Reading a Helical Minibinder Against a Cyclic Nucleotide-Binding Domain, One Mutation at a Time

The most distinctive feature of this site is an arginine at the edge of a largely greasy helical surface: it offers a positive charge, yet its neighbors mostly want hydrophobic company. It belongs to a cyclic nucleotide-binding domain-containing protein from Desulfuromonadales, whose domain family is known for sensing small messengers such as cAMP.

Target sequence: MNVDADASMAEGLSEDVRGSLKDLHIFSEEEIGCLLPFVKERRLSAGETLWVEGQPGNYLVLVLSGHLEAKKDTEFPGKQVVVAVFGPEAVVGELSFMNQSPRAVSVVALEDVRLAQIANDAFERLLAECPGLGMKLYRVILLALASRLKKSYERLASIF

Starting binder, 64 residues: MIDYSKMSREEMLKRLLEIADKVEKNLDKLDDDEIPELFKELSEMFKYAKDNGDILYAFFAAFI

Computed backbone of the complex, before any changes:
């Protein structure tokens, strides 16, 4: 993380998130400045649950550092299967965010994790206030979804 | 309006993969109004699969 020693040092947490977003190389510095007011940092320790399958969801997260694990309940009580691992740059929870469906999987931190959280209402304000960035974020989400769909298809094909 | 009840599992999978391929190859060339529509179509197919117990939902759960 590159630390910028400007006047906003008094806002430490914002600078820490700004540096993390810059290190992902998804957004320009101008875009990060537009994004920051709509983002809340979340931190999880290893083993901590982000959400449980079936919970309502109205936010998505962008992984800044660390890895999350997605698990789905099986038909056998107490047994879950790992269906995905998400590292930095991954967008998680986008479908619940967009269509208000319950969370389809449980998500747990594999290690210490830092996340940028974007609530649905914050995203609506982002689209209104920074429409170019809002559409870029839509594109980032859509690309991540497309890549996951192809990976799931490849996994399916390897079983047959 | 797409009637997913008349779409076979194979047709639904093909449509999802066509959307994914279009996105990966043409993301920066898609019109701004196309992006929400593609996302909505994927979301609706996914929800339909979930609501009707379709096995494709299990494979798509990794996207959530």
């Amino acid at each position: 993380m590159n630390v910028d020693a400007d006047a906003s040092m008094a806002e430490g947490l914002s600078e820490d998130v700004r540096g993390s977003l810059k290190d992902l190389h998804i957004f320009s510095e101008e875009e990060i400045g537009c994004l920051l007011p709509f983002v809340k940092e979340r931190r999880l320790s290893a083993g901590e649950t982000l959400w449980v399958e079936g919970q309502p969801g109205n936010y998505l997260v962008l992984v800044l550092s660390g890895h999350l694990e997605a698990k789905k309940d099986t038909e056998f009580p107490g047994k879950q299967v790992v269906v995905a691992v998400f590292g930095p740059e991954a967008v998680v929870g986008e479908l619940s965010f967009m269509n208000q469906s319950p969370r389809a999987v449980s998500v747990v931190a594999l290690e210490d994790v830092r996340l940028a959280q974007i609530a649905n209402d914050a995203f609506e304000r982002l689209l209104a206030e920074c429409p170019g960035l809002g559409m870029k974020l839509y594109r980032v989400i859509l690309l991540a979804l497309a890549s996951r769909l192809k990976k799931s298809y490849e996994r399916l094909a390897s079983i047959f | 309006m797409i009637d997913y009840s008349k779409m076979s599992r194979e047709e639904m999978l093909k449509r999802l993969l066509e959307i994914a391929d279009k996105v990966e190859k043409n993301l920066d060339k898609l019109d701004d109004d196309e992006i929400p529509e593609l996302f909505k179509e994927l979301s609706e197919m996914f929800k339909y699969a979930k609501d009707n117990g379709d096995i494709l939902y299990a494979f798509f759960a990794a996207f959530i």

That arginine is the target's R139. In the starting design, the binder's D32 forms a salt bridge with it, the backbones of L27 and L30 hydrogen-bond to it, and I35 lies against it. Further along, the target shows L142, L143, A146 and L149, then K150 and the aromatic ring of Y153. The binder covers this surface with helices 1 and 2, while helix 3 and a short C-terminal tail reach toward S152 and R148. All structures here are modelled, and every change in binding is a structure prediction model's judgment of the interface, not a laboratory measurement.

The first variant carries L13S. L13 sits on helix 1 of the binder and rests against the target's Y153. Predicted binding is about level, so the starting design remains the running best. S13 still touches Y153, and the binder's L17 also reaches K150. Keeping the contact may be why so large a loss of greasy surface costs little.

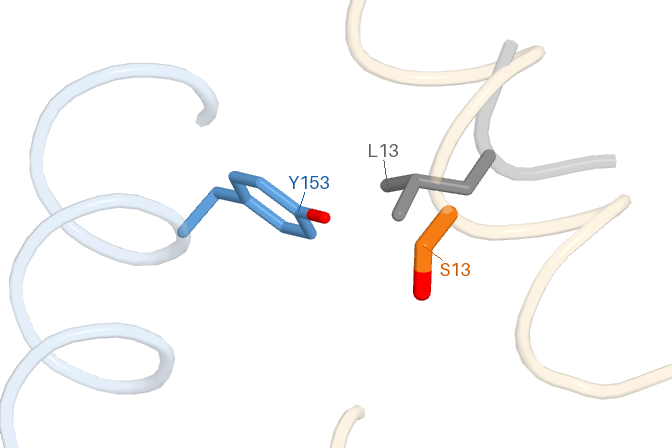
Close-up of L13S, with the old side chain in gray, the new one in orange and the target's Y153 in blue. Only one of the repeated predictions is pictured each time, with dashes for its possible hydrogen bonds; the description keeps to bonds found in a majority of the models.

Next comes D21E/L27F/F46Q. On helix 1, D21 pairs with the target's K150 and L27 touches R139 and L143; on helix 2, F46 covers L95. This variant ranks lower, and the running best stays. E21 has no lasting contact, F27 keeps its two neighbors but loses the backbone hydrogen bond to R139, and Q46 only grazes L95 and N99. A lost charge pair and a polar side chain near a leucine could both contribute; the three mutations can't be separated.

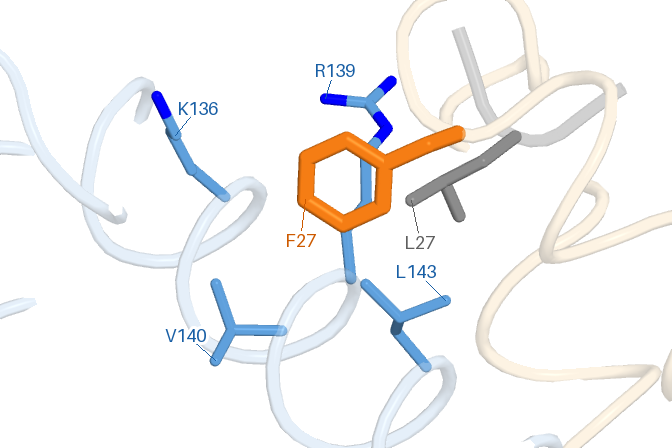
Close-up of L27F beside the target's K136, R139, V140 and L143.

I35D/F46Y changes two helix 2 positions. I35 lies among the target's M135, Y138, R139 and L142, and F46 again covers L95. There is a large predicted loss, and the running best is kept. The model settles on no reliable placement for either new side chain, so there are no contacts to interpret. Burying a charged aspartate among mostly hydrophobic neighbors is a plausible cause, though F46Y may share the blame.

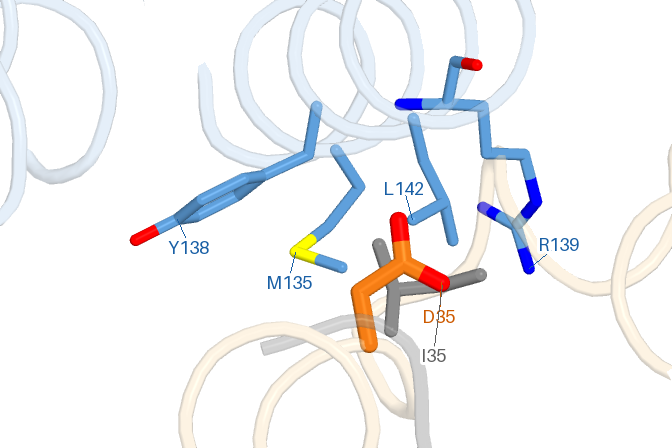
I35D laid onto the earlier design's pose, near the target's M135, Y138, R139 and L142.

D32W/F46M/A62G touches helix 2 twice and the tail once. D32 contacts M135 and holds the salt bridge with R139, F46 covers L95, and A62 just brushes V83. Predicted binding is weaker, and the variant is set aside. None of the new side chains is placed with confidence. Tryptophan can't replace the negative charge facing R139, which may matter here, but the other two mutations remain possible contributors.

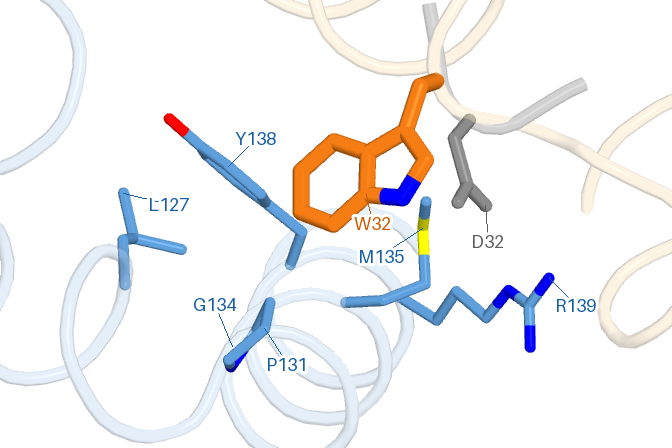
Close-up of D32W with the target's L127, P131, G134, M135, Y138 and R139.

L13I/D21E/F63W returns to helix 1 and adds a tail position. L13 touches Y153, D21 pairs with K150, and F63 lies against R148 and S152. The variant ranks about even, and the running best doesn't change. I13 keeps Y153, E21 this time keeps its salt bridge, and W63 adds R155 to the old pair. Each replacement preserves the character of the original, which fits the small effect.

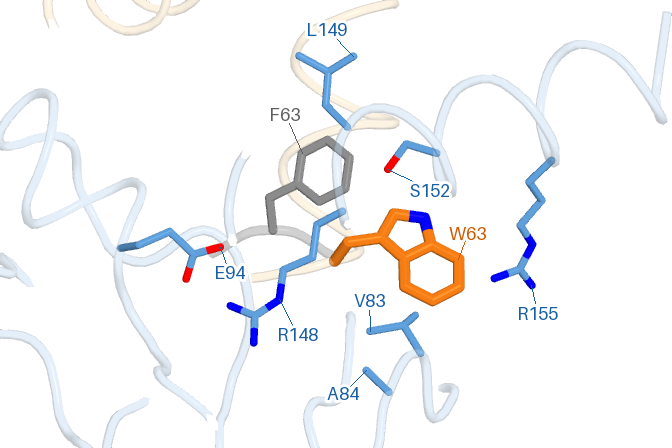
Close-up of F63W with the target's V83, A84, E94, R148, L149, S152 and R155.

In A20D/D31E/D32Q, A20 on helix 1 sits against A146 and K150, D31 in the loop before helix 2 grazes R139, and D32 contacts M135 and pairs with R139. Predicted binding is much weaker, so the running best stands. No new side chain has a dependable position. D32Q removes the charge opposite R139, and A20D puts a charge beside A146; either could hurt, and nothing here tells them apart.

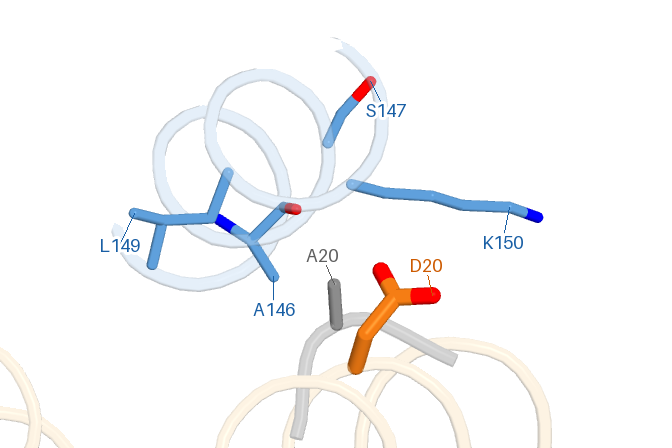
Close-up of A20D with the target's A146, S147, L149 and K150.

Y57W/F63Y pairs helix 3 with the tail. Y57 only skims A104, and F63 touches R148 and S152. The change is negligible, and the running best carries on. W57 makes no lasting contact, while Y63 keeps S152 and trades R148 for R155. At this stage F63 lies among polar and charged residues, so a tyrosine hydroxyl may be easy to accommodate.

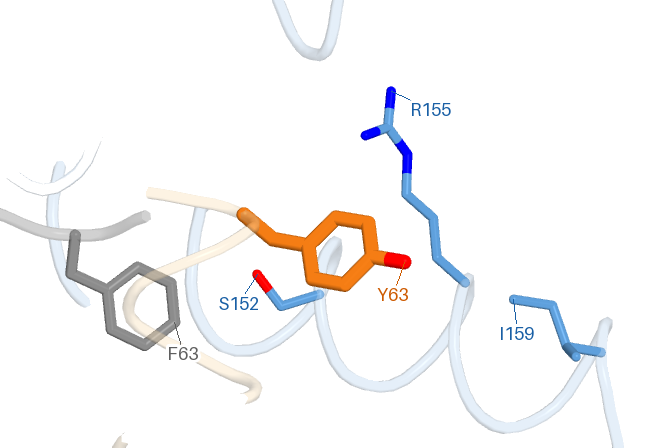
F63Y with the old binder laid onto the new pose, near the target's S152, R155 and I159.

F39L/K50W alters two helix 2 positions. F39 fits among M98, I141 and L142; K50, nearer the far end, barely meets P102. The model sees no real difference, and the running best is retained. L39 keeps all three neighbors and adds Y138, while W50 reaches P102 and A104. One greasy side chain replaces another at 39, and the extra contacts of W50 bring no visible benefit.

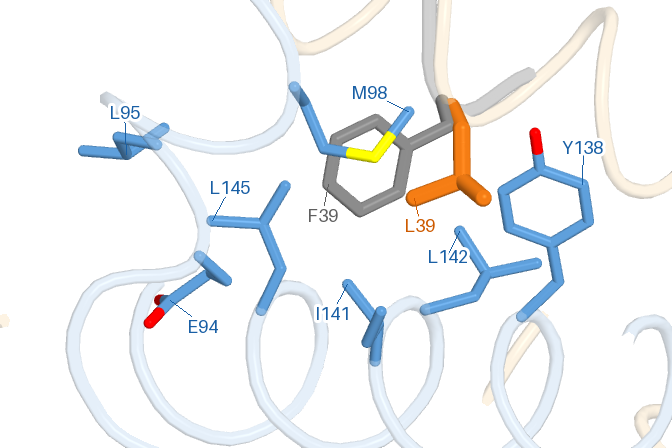
Close-up of F39L with the target's E94, L95, M98, Y138, I141, L142 and L145.

A62S/I64S works on the tail alone. A62 brushes V83, and I64 weakly touches F86, A104 and V105. This one brings a predicted gain and becomes the running best. S62 hydrogen-bonds to S152 and R155. S64 bonds to the backbone of G93 and to the side chains of E94 and R148, its own backbone bonds to E94, and it lies against F86 and V92. Elsewhere, F63 now reaches L95. Small polar side chains seem to suit this polar rim, though the two serines arrive together.

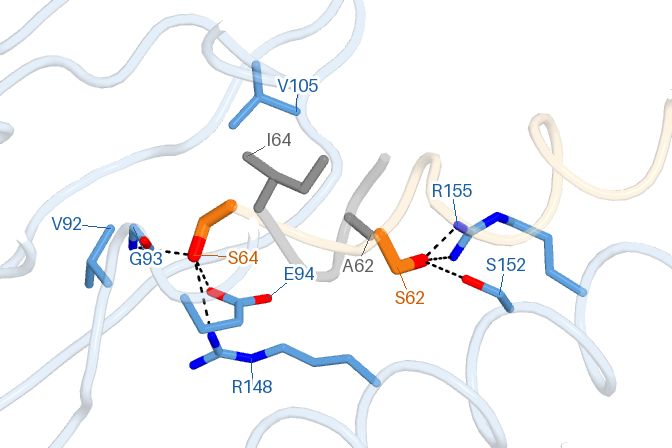
Close-up of I64S and A62S with the target's V92, G93, E94, V105, R148, S152 and R155.

D21I/F63Y is built on that design. D21 pairs with K150, and F63 now nestles among L95, L145, R148 and L149. The variant ranks lower, leaving the running best in place. I21 finds no steady partner, and Y63 leaves all four neighbors to touch and hydrogen-bond to R155. The lost charge pair and the lost greasy contacts are both reasonable suspects.

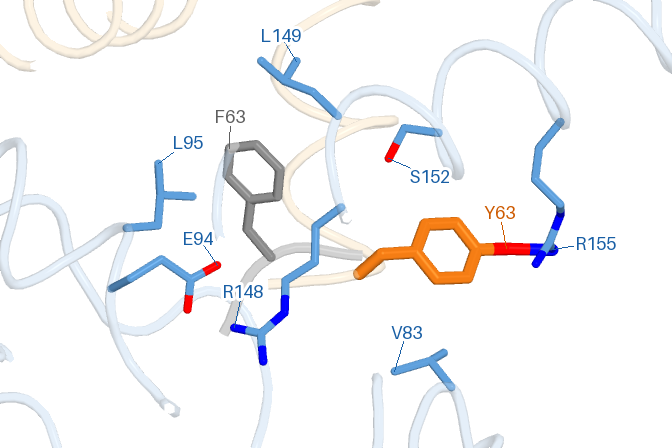
Close-up of F63Y with the target's V83, E94, L95, R148, L149, S152 and R155.

F46M is tested alone. F46 on helix 2 covers L95 and M98. Predicted binding barely moves, so the running best remains as it was. M46 touches the same two residues, as one might expect when one hydrophobic side chain of similar reach replaces another.

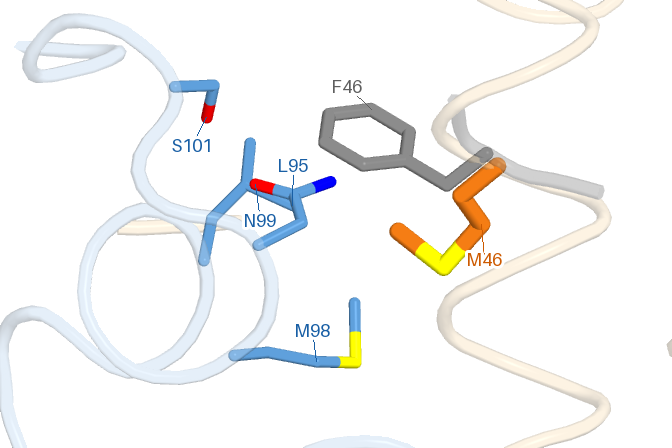
Close-up of F46M with the target's L95, M98, N99 and S101.

F39M is also a single mutation. F39 lies against M98, Y138, I141 and L145. Predicted binding is stronger, and F39M joins the running best. M39 keeps the first three and swaps L145 for L142, while S62 gains a hydrogen bond to the backbone of V83 and S64 loses V92. A flexible, unbranched greasy side chain may fit this pocket better, but the contacts alone don't explain the gain.

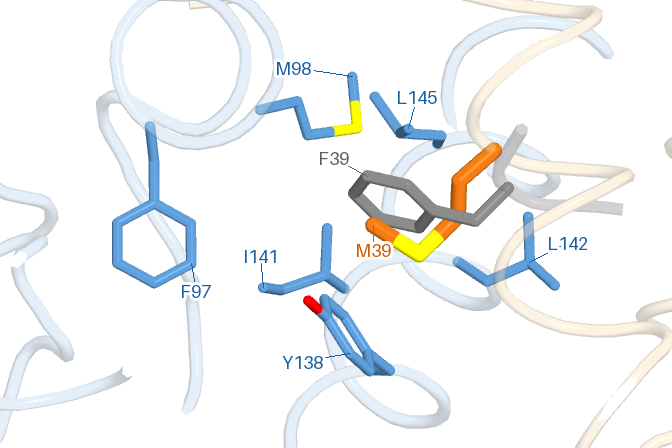
Close-up of F39M with the target's F97, M98, Y138, I141, L142 and L145.

V23A/F59I trims two hydrophobic side chains. V23 on helix 1 touches L142, L143 and A146; F59 on helix 3 lies against S152, Y153 and L156, and its backbone hydrogen-bonds to S152. The pair ranks higher and becomes the running best. A23 keeps only L142. I59 retains the backbone bond, S152 and Y153, and exchanges L156 for L149. Smaller side chains may allow a closer fit, but the gain belongs to the pair, not to either mutation alone.

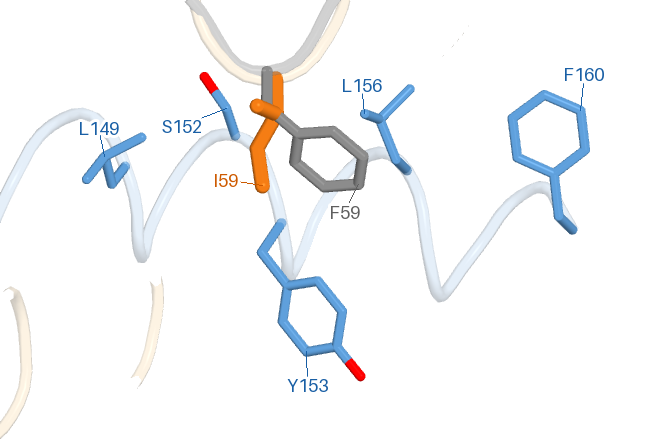
Close-up of F59I with the target's L149, S152, Y153, L156 and F160.

L17M/F46M/S62K spans helix 1, helix 2 and the tail. L17 touches Y153, F46 covers L95, and S62 bonds to the backbone of V83 and lies against R148. Again there is a predicted gain, and all three mutations are carried forward. M17 adds L149, M46 keeps L95, and K62 keeps both old partners while reaching K151. K62 also sits near R155, a like charge that should be unfavorable, so charge doesn't explain the gain. F46M was neutral alone in an earlier background, but the credit here remains shared.

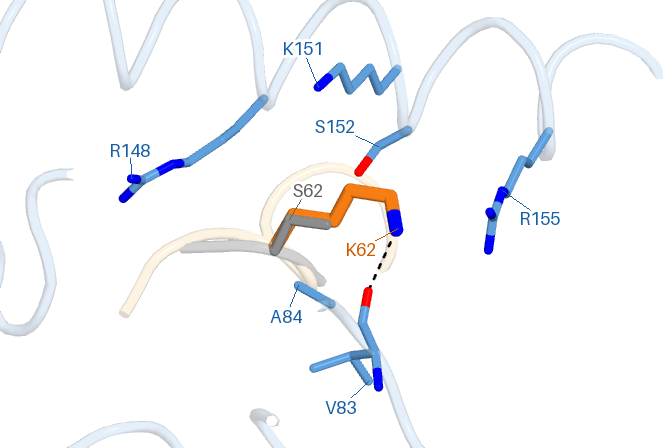
Close-up of S62K with the target's V83, A84, R148, K151, S152 and R155.

F63Y now appears alone. F63 in the tail sits among L95, L145, R148 and L149. The predicted loss is large, and the running best is unchanged. Y63 keeps only R148, and A20 and M17 both lose L149. The added hydroxyl is probably a poor match for a leucine-rich pocket, one that F63 did not yet occupy when Y57W/F63Y came out even.

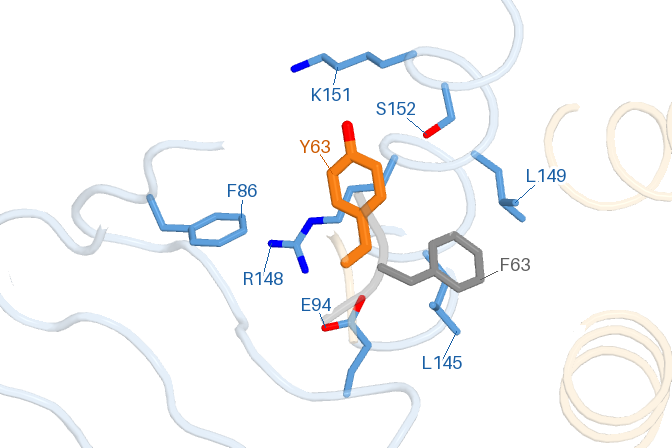
Close-up of F63Y with the target's F86, E94, L145, R148, L149, K151 and S152.

E24L/M39Y follows. E24 on helix 1 touches L143 and pairs with K150; M39 on helix 2 lies against M98, Y138, I141 and L142. The variant ranks far lower and is not kept. L24 gains A146 and S147 but has no charge to offer K150. Y39 bonds to the backbone of E94 and trades L142 for L145. The missing salt bridge may outweigh the added contacts, though M39Y could be costly too.

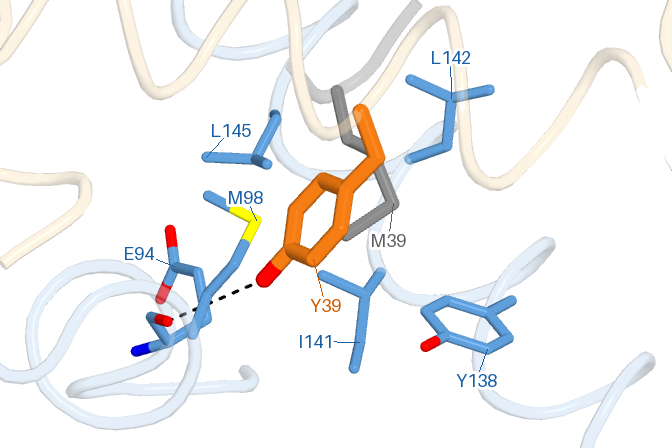
Close-up of M39Y, from the variant that also carries E24L, with the target's E94, M98, Y138, I141, L142 and L145.

M39Y by itself helps separate the two. M39 has the same four neighbors as before. Predicted binding is weaker, though the drop is smaller than for the pair, and the running best holds. Y39 keeps M98, Y138 and I141 but loses L142. Its polar hydroxyl may suit this greasy pocket poorly; the comparison also suggests that E24L adds a cost of its own.

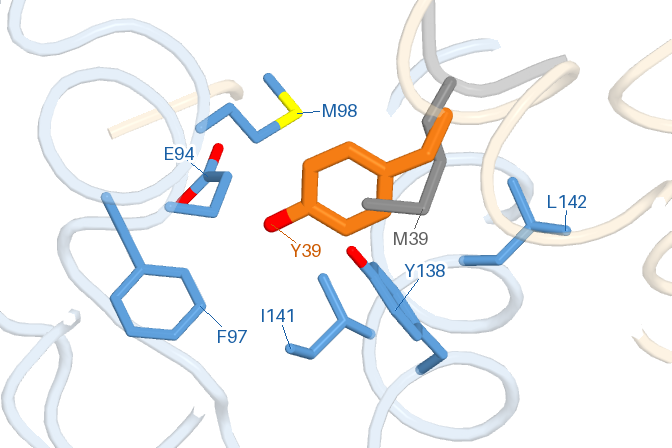
Close-up of M39Y as a single mutation, with the target's E94, F97, M98, Y138, I141 and L142.

E24L/F63Y combines two positions already met. E24 touches L143 and pairs with K150, and F63 fills its place among L95, L145, R148 and L149. The model predicts a severe loss, and the running best stays. L24 touches A146, S147 and K150 without a salt bridge, and Y63 is left with R155 alone. F63Y is damaging by itself in this background, so the pair says little new about E24L.

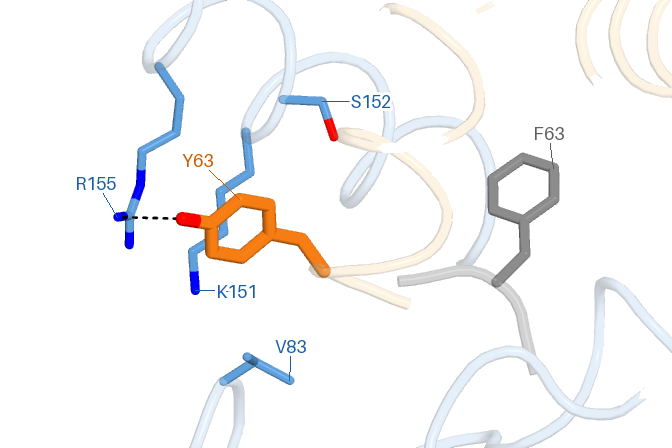
F63Y, from the variant that also carries E24L, with the old binder laid onto the new pose, near the target's V83, K151, S152 and R155.

K50Y changes a helix 2 residue that has no steady contact with the target. Predicted binding is far weaker, and the mutation is not adopted. Y50 does touch L95 and A104, but the whole pose shifts: M17 and A20 lose L149, and I59 loses Y153. The new contacts may come at the expense of better ones, though what drives the shift is unclear.

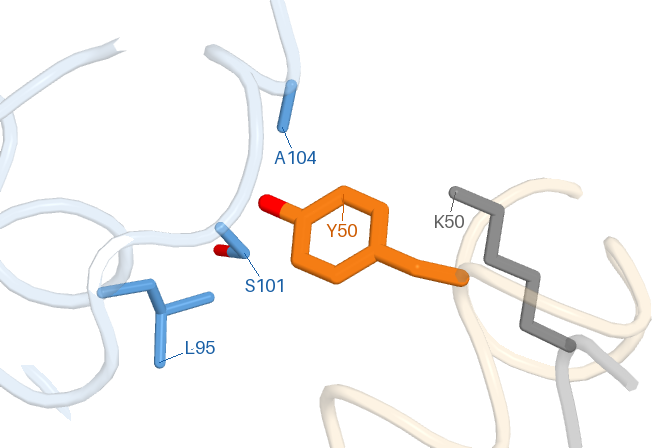
Close-up of K50Y with the target's L95, S101 and A104.

The overall best is therefore the L17M/F46M/S62K variant, which also carries V23A, F39M, F59I and I64S. It is predicted to bind far better than the starting design.

Final design: MIDYSKMSREEMLKRLMEIADKAEKNLDKLDDDEIPELMKELSEMMKYAKDNGDILYAIFAKFS

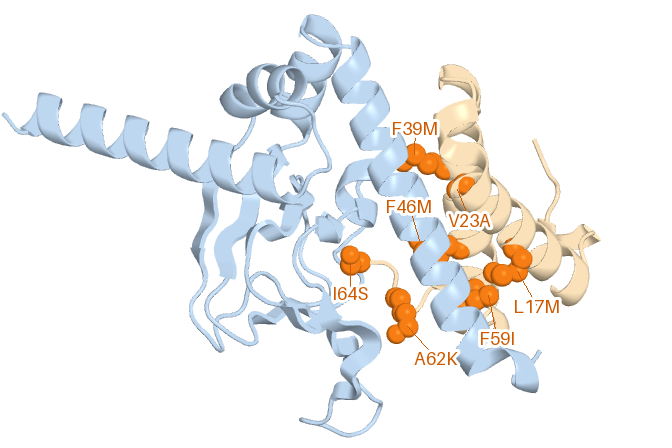
The whole final complex, with the target in pale blue, the binder in pale orange and the side chains that differ from the start as orange spheres.

What the predictions favor is a greasy core with charges placed around it. On helix 2, I35, M39 and M46 cover the surface from M135 to L142 and across to M98 and L95. These positions call for hydrophobic side chains: methionine is the best seen at 39, tyrosine is worse there, and phenylalanine and methionine are interchangeable at 46 when tested alone. At 35, aspartate appears only in a variant that fails badly. On helix 1, M17, A20 and A23 fit against L149, A146 and L142, where modest size seems sufficient, while position 13 tolerates change.

Around that core, acids suit the target's bases: D32 faces R139, and D21 and E24 face K150. Variants that remove these charges all rank lower, though always alongside other mutations; glutamate at 21 is acceptable when it keeps its salt bridge. In the tail, F63 should stay purely hydrophobic once it sits among L95, L145 and L149, and S64 offers hydrogen bonds to G93 and E94. Lysine at 62 is part of a better design, but its closeness to R155 leaves its own value uncertain. The main things to avoid are charges buried in the greasy core, a hydroxyl at 39 or in the settled pocket of 63, and a bulky tyrosine at 50, where extra contact comes with a shifted pose.